Student: The target is a DUF3846 domain-containing protein from unclassified Nocardioides.

Target sequence: MIAMPLGISFPLDEREPRVLMRFDSLQDYQRAVGGYVEAISVGLDGMAFLGHDEAKLMGTPMNRRATLFWWLHQPPARQVDCINGPAVLIGPDTEDGETRDVPKSTWMLLFSTGKTFGVELQVVDSPKWHRNEADFDDFFEAALWAIELCMHRR

Starting nanobody sequence: QVQLVESGGGLVQAGGSLRLSCAASGRNFSLLTVAWFRQAPGKEREFVAAVNHQGGTSYADSVKGRFTISRDNAKNTVFLQMNSLKPEDTAVYYCAATRRLELRDDESDYSYWGQGTQVTVSS

The two are predicted to dock like this:
Amino acid sequence: MIAMPLGISFPLDEREPRVLMRFDSLQDYQRAVGGYVEAISVGLDGMAFLGHDEAKLMGTPMNRRATLFWWLHQPPARQVDCINGPAVLIGPDTEDGETRDVPKSTWMLLFSTGKTFGVELQVVDSPKWHRNEADFDDFFEAALWAIELCMHRR
Amino acid sequence: QVQLVESGGGLVQAGGSLRLSCAASGRNFSLLTVAWFRQAPGKEREFVAAVNHQGGTSYADSVKGRFTISRDNAKNTVFLQMNSLKPEDTAVYYCAATRRLELRDDESDYSYWGQGTQVTVSS
């Protein structure tokens, strides 16, 4: 049997947790997003989000958690575009062109409990990184803070 | 962003075969739905064949049984094997792609387009 890649479900309802799970077929993706599927490149390590290909036309609400993760890694999308509806984060292609698991570093980051997150920023054309003084106990709070700092401070 | 480059076009006698290639660049090739369209002089562009994420395929009735679309995800390439060619198959063949995962036969559903390759079938 061909490997079933590990992906991360991002439900639209933030009261529902993200779920690390294996996806075996297009039908699995269709079920998770609620219809026909479109891929949106994340940029980090070749990952992509899958979402409903008509989500914006149907007026489906923004998926805040998927959008923030996407914005963290795709500056041109920030405040210009968003991910709507239920979404699935998937891994990059293998050398054979099959989808790999979402990288361990990513799912460990998104599913960590009892950890705190800091924000580090690098100014364009500088090799130095600058750390903020605040710690965050939620990844998406840290991500929002980082994005806001980049948009306001450069 | 996805860039598509076609190759393999040329002149062939009726009854012959050609194999077109579409090399894709960009991220997540396995998540592209790729299709071939063709346009004969003075005619509207028409759907030829498509292959989706899972390797599912669809074909225009005029080519079914003669043409085979396939993909090689390791090489980021889609192929169109054209057998039993007829003068009516003479056209510019375009490779097109979309990040929509389901098979599509309408050119308006495709976001990325190659420059085309000429296929000429002589009688």
């Amino acid at each position: 049997m061909i490997a079933m890649p590990l992906g991360i479900s991002f439900p639209l309802d933030e009261r529902e947790p993200r779920v690390l799970m294996r996806f075996d077929s297009l039908q699995d993706y269709q079920r998770a997003v609620g219809g026909y599927v479109e891929a949106i490149s994340v940029g980090l390590d070749g990952m992509a989000f899958l979402g409903h290909d008509e989500a914006k036309l149907m007026g489906t609400p923004m998926n805040r958690r998927a959008t923030l993760f996407w914005w963290l890694h795709q500056p041109p999308a920030r405040q210009v575009d968003c991910i709507n509806g239920p979404a699935v984060l998937i891994g990059p292609d293998t050398e054979d062109g099959e989808t790999r698991d979402v990288p361990k570093s990513t799912w460990m980051l998104l599913f960590s409990t009892g950890k705190t997150f800091g924000v580090e920023l690098q100014v364009v054309d500088s090799p130095k990184w600058h750390r903020n003084e605040a710690d965050f106990d939620d990844f998406f709070e840290a991500a929002l803070w980082a994005i806001e700092l980049c948009m306001h401070r450069r | 962003q996805v860039q598509l480059v076609e190759s393999g076009g040329g002149l062939v006698q009726a009854g012959g075969s050609l194999r077109l290639s579409c090399a894709a660049s960009g991220r997540n090739f396995s998540l592209l739905t790729v299709a071939w369209f063709r346009q004969a002089p003075g005619k509207e562009r028409e759907f030829v064949a498509a292959v989706n994420h899972q390797g599912g395929t669809s074909y225009a009735d005029s080519v079914k049984g003669r043409f085979t679309i396939s993909r090689d995800n390791a090489k980021n390439t889609v192929f169109l094997q054209m057998n039993s060619l007829k003068p009516e198959d003479t056209a510019v063949y375009y490779c097109a792609a979309t990040r929509r995962l389901e098979l599509r036969d309408d050119e308006s559903d495709y976001s990325y387009w190659g420059q085309g390759t000429q296929v000429t079938v002589s009688s």

Tutor: Every structure and every verdict on binding here comes from computation, with no experimental measurement behind it.

Student: The first trial makes S30Q in CDR1 and R99K in CDR3, numbering straight along the chain. S30 hydrogen-bonds to target D93, and R99 rests on target A39, pairing backbones with it. What happens?

Tutor: Predicted binding is stronger, so this becomes the incumbent. Binder Q30 trades D93 for a hydrogen bond to target T99, while binder R27 picks up a salt bridge to D93. K99 keeps the A39 contacts and adds a hydrogen bond to target S41. The new polar contacts may explain the gain, but neither substitution can be credited alone.

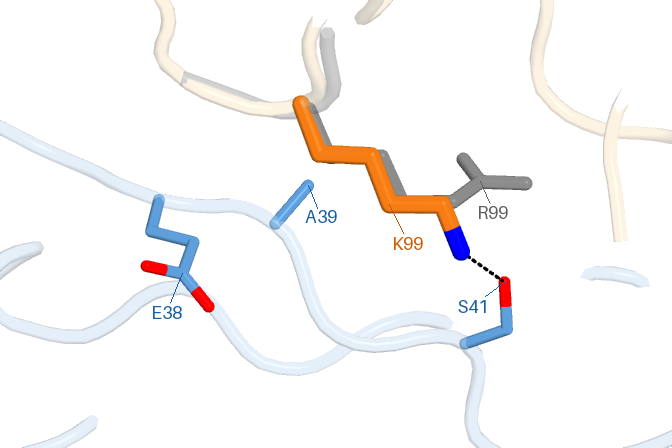
R99K beside target E38, A39 and S41, with the old side chain in gray, the new one in orange and target residues in blue. Only one of the repeated predictions is pictured each time, with dashes for its possible hydrogen bonds; the text counts only contacts that most of the models share.

Student: What about Q54V in CDR2 with E102L in CDR3? Q54 lies against target L26. E102 hydrogen-bonds to target Q30 and the V37 backbone, touches Y36, and sits near the like-charged D53.

Tutor: The pair is predicted to be very damaging, and the nanobody cannot be placed reliably. Leucine removes the charge near D53, but its side chain cannot hydrogen-bond. That may cost more than it saves, though valine could also be responsible.

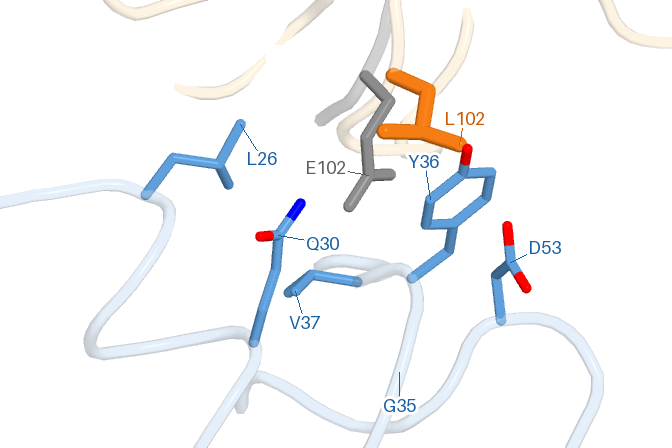
E102L with target Q30, Y36, V37 and D53.

Student: And K99G alone? The lysine has its backbone bond and packing with target A39, plus the bond to S41.

Tutor: Predicted binding is far weaker, with no dependable pose. Glycine can still form backbone bonds, but it has no side chain to cover A39 and makes the loop more flexible. Since arginine and lysine both support a complex, a long side chain probably helps hold this stretch in place.

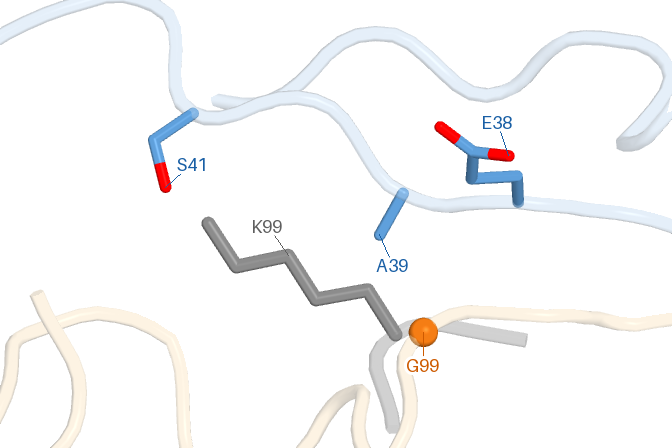
K99G with target E38, A39 and S41.

Student: Next come L101Y and E102R. L101 nestles against target L26 and V37 and pairs backbones with V37, while E102 bonds to target Q30 and V37, near D53.

Tutor: Together they are computed to be strongly unfavorable, and no clear binding mode emerges. Arginine might seem a natural partner for D53, but it cannot accept hydrogen bonds as glutamate does. Tyrosine may also be too large for the leucine's spot.

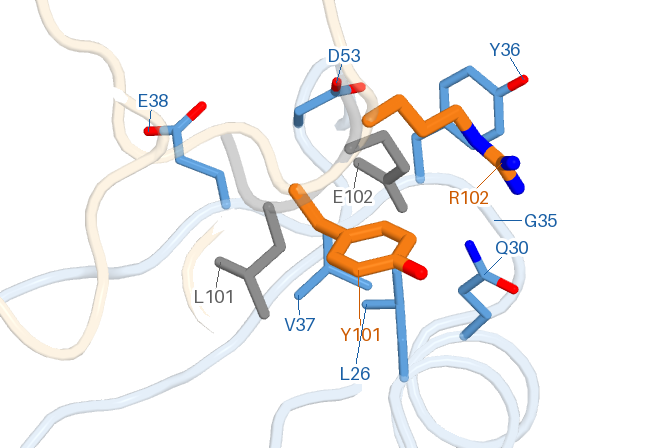
L101Y and E102R among target L26, Q30, Y36, V37 and D53.

Student: How does N28T in CDR1 fare with E102N? N28 touches target G46 and bonds to its backbone, and its own backbone bonds to D93. E102 still links target Q30, Y36 and V37.

Tutor: This is expected to hurt badly, and the placement is uncertain. Both replacements are polar but may lack the reach or geometry for the original bonds. Every variant so far without E102 fares poorly, although each carries a second substitution.

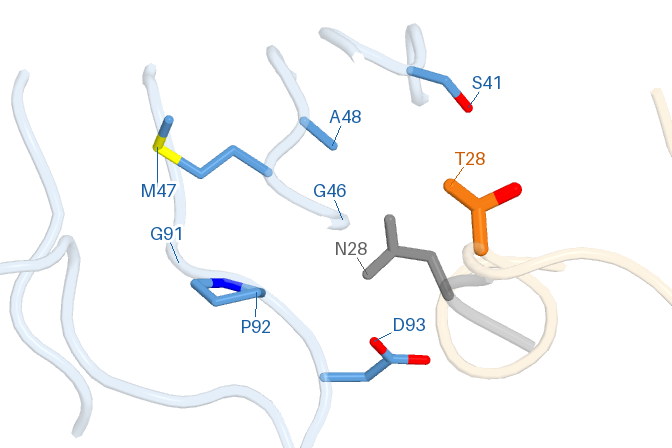
N28T near target G46, M47, G91 and D93.

Student: Then L31I in CDR1 with R100N in CDR3? L31 sits on target A39 and I90, and R100 leans on target D53.

Tutor: They are predicted to destabilize the complex severely, leaving no trustworthy pose. Isoleucine branches closer to the backbone than leucine and may fit differently, while asparagine gives up a positive charge beside an aspartate. Either could account for it.

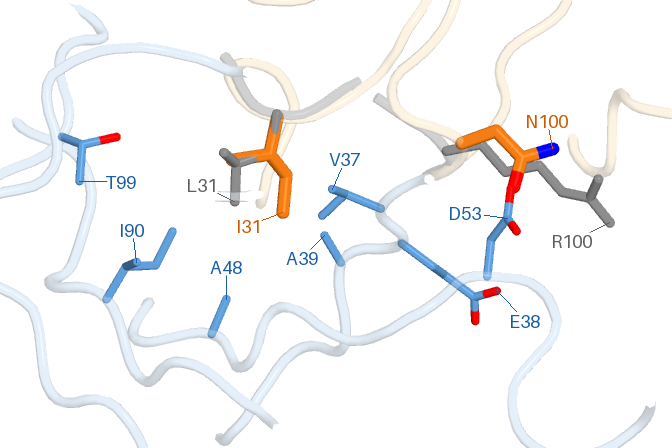
L31I and R100N with target A39, I90 and D53.

Student: What of R100F and L101N? The arginine contacts target D53, and the leucine contacts L26 and V37.

Tutor: Predicted binding is much weaker, and the model settles on no convincing arrangement. The pair puts a nonpolar ring by an acid and a polar amide by hydrophobic side chains, so both are plausible mismatches.

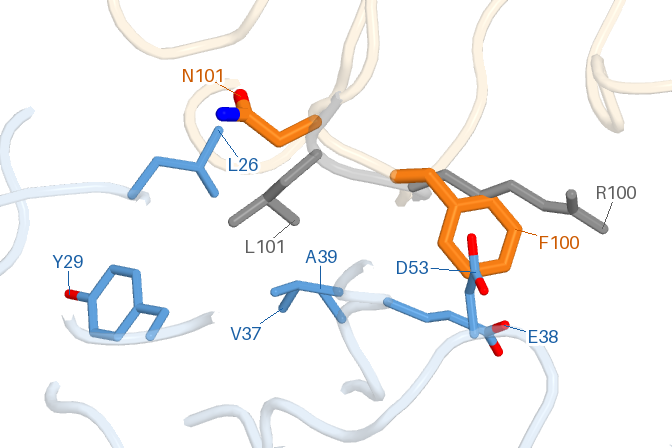
R100F and L101N with target L26, V37 and D53.

Student: Suppose the only substitution is L31Y, at the leucine resting on target A39 and I90?

Tutor: It is predicted to be highly damaging, with no reliable pose. Here the effect belongs to one position. The likely reading is that this small hydrophobic patch does not suit a bulky ring with a polar tip.

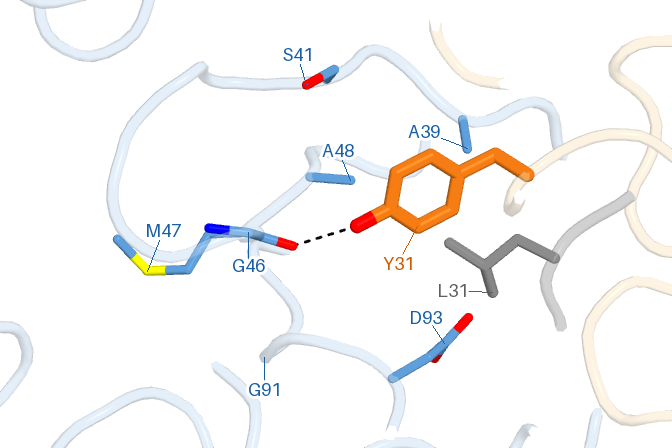
L31Y near target A39, S41, A48 and G91.

Student: And L101W alone, replacing the leucine that lies against target L26 and V37?

Tutor: That is computed to be very unfavorable. The nanobody is modelled in a different pose, with W101 against target E14 and R15. Tryptophan probably cannot fit the original spot while keeping the backbone paired with V37, which agrees with the concern about tyrosine there.

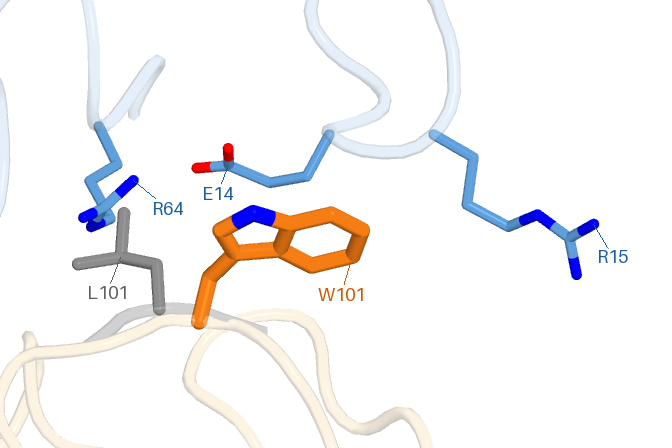
L101W with target E14, R15 and R64.

Student: How about Q30R in the binder? That glutamine hydrogen-bonds to target T99.

Tutor: Arginine is predicted to be advantageous, and it joins the incumbent. R30 keeps a bond to T99, adds bonds to the target's G46 and G91 backbones, and lies along P92, D93, G97, E98 and T99. Binder N28 loses its bonds to G46 and D93. Arginine's length and several hydrogen-bond donors seem to outweigh that, and its charge may suit this acidic loop.

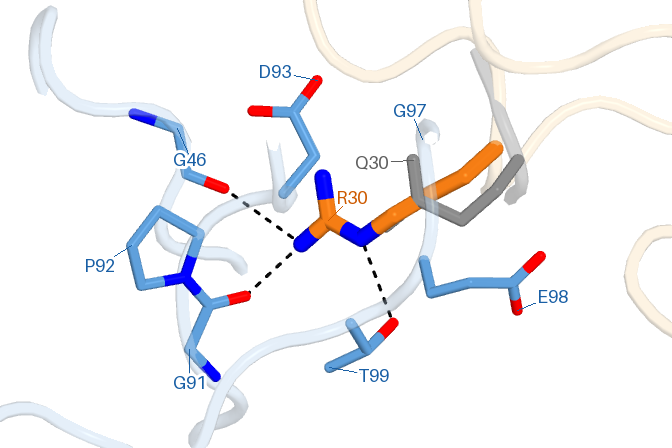
Binder Q30R with target G46, G91, D93, E98 and T99.

Student: What does L31M do, given the leucine's contacts with target A39 and I90?

Tutor: It is expected to hurt, though less than tyrosine, so leucine stays. M31 keeps I90 but loses A39, and several nearby CDR1 contacts shift. Methionine is hydrophobic but unbranched, which suggests that leucine's particular shape lets it cover both residues.

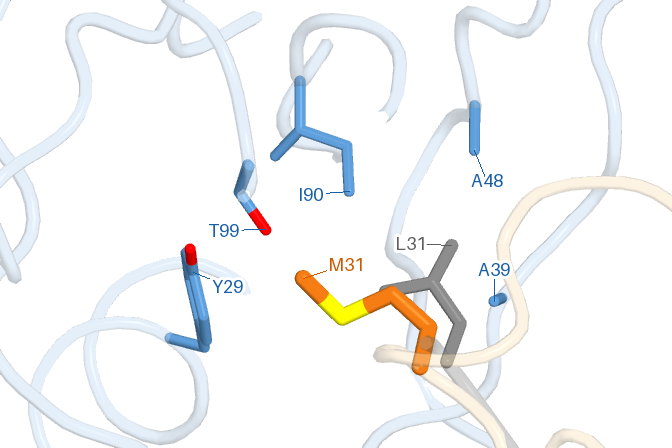
L31M with target A39, A48 and I90.

Student: Now N52Q and H53F, both in CDR2. N52 only grazes target L26, while H53 packs against it.

Tutor: The pair is predicted to stabilize the complex and is carried forward. Q52 still makes little contact, but F53 touches both L26 and Y29 of the target's helix. Binder Q54 also gains a bond to the target's D24 backbone. A more hydrophobic ring plausibly suits that helix face, although no variant separates the two substitutions.

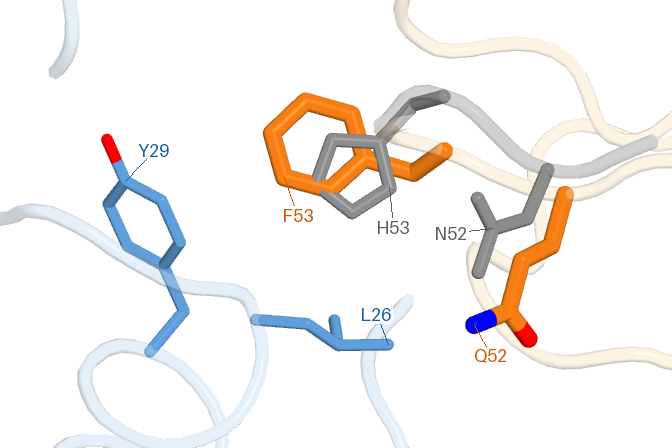
H53F and N52Q beside target L26 and Y29.

Student: What follows from R27Y with N28W in CDR1? R27 now bonds to the backbone of target L44, and N28 again bonds to that of G46, touching it too.

Tutor: Predicted binding is far weaker, and no pose is credible. Two large rings may be unable to reproduce those bonds to the target's loop, or may simply crowd it. Their separate effects are unknown.

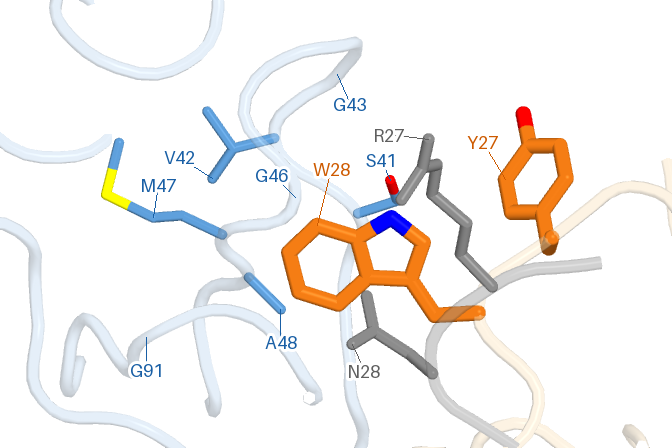
R27Y and N28W near target G43, G46 and M47.

Student: And R30L with R100Y? R30 bonds to target G91 and T99 and lies along the acidic loop between them, while R100 touches target D53.

Tutor: These are expected to hurt greatly, with the binding mode left unresolved. Leucine lacks the side-chain hydrogen bonding that serine, glutamine and arginine all offer at binder position 30. Both substitutions also remove a positive charge near target acids, so either may contribute.

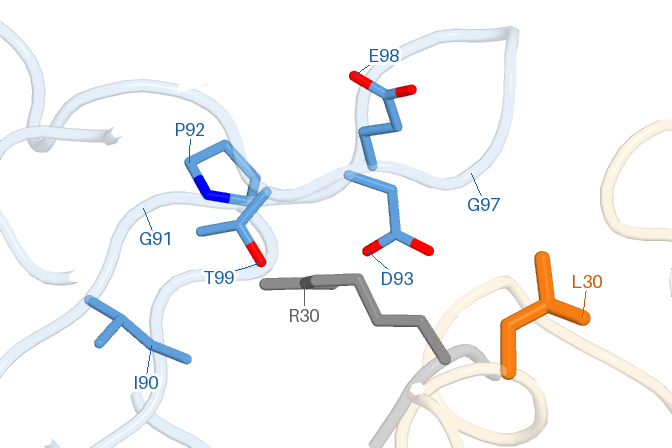
R30L with target G91, D93, E98 and T99.

Student: What about F29Y in CDR1 and R104Y in CDR3? F29 just brushes target D93, and R104 forms a salt bridge with target D53.

Tutor: The combination is computed to be unfavorable, so the incumbent stands. Binder Y29 remains marginal, and Y104 makes a hydrogen bond to D53. Binder R100 takes over the salt bridge, but K99 loses target S41 and L101 loses target L50. Those losses may matter, though the contacts do not show which substitution causes them.

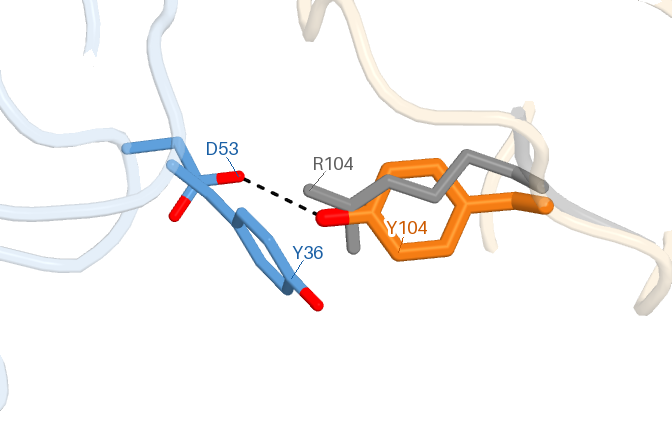
R104Y with target Y36 and D53.

Student: Which design is best overall?

Tutor: The one carrying S30R, N52Q, H53F and R99K relative to the start. Its predicted binding is much stronger, and its interface is modelled with confidence.

Final sequence: QVQLVESGGGLVQAGGSLRLSCAASGRNFRLLTVAWFRQAPGKEREFVAAVQFQGGTSYADSVKGRFTISRDNAKNTVFLQMNSLKPEDTAVYYCAATKRLELRDDESDYSYWGQGTQVTVSS

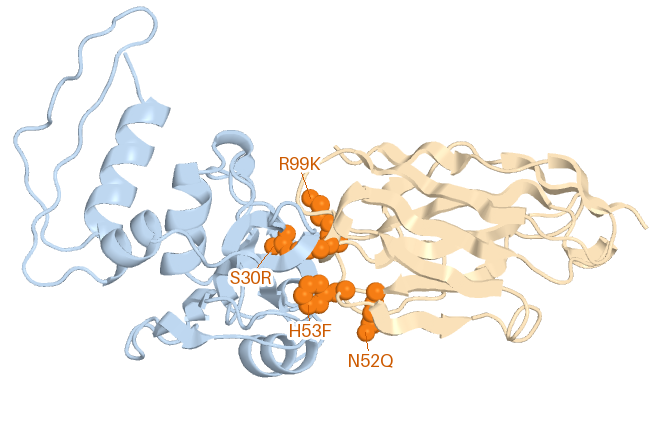
The whole final complex, with the target in pale blue, the binder in pale orange and side chains that differ from the start as orange spheres.

Student: So what does this target want from a binder?

Tutor: The predictions favor a CDR3 that pairs backbones with target V37 and A39, with a long side chain such as lysine at binder position 99 and leucine at 101. In CDR1, they favor arginine at 30 for the target's G91 to T99 stretch, and leucine at 31 for A39 and I90.

With less certainty, since these positions only change in pairs, they favor phenylalanine at binder position 53 against the target's helix, glutamate at 102 for target Q30, and arginines at 100 and 104 near target D53. The same caution applies to keeping binder R27, N28 and Q54 for their bonds to the target's backbone.

They disfavor glycine at binder position 99, large rings at 31 or 101, and even methionine at 31. Swapping hydrogen-bonding side chains for nonpolar ones beside the target's polar loops also looks risky.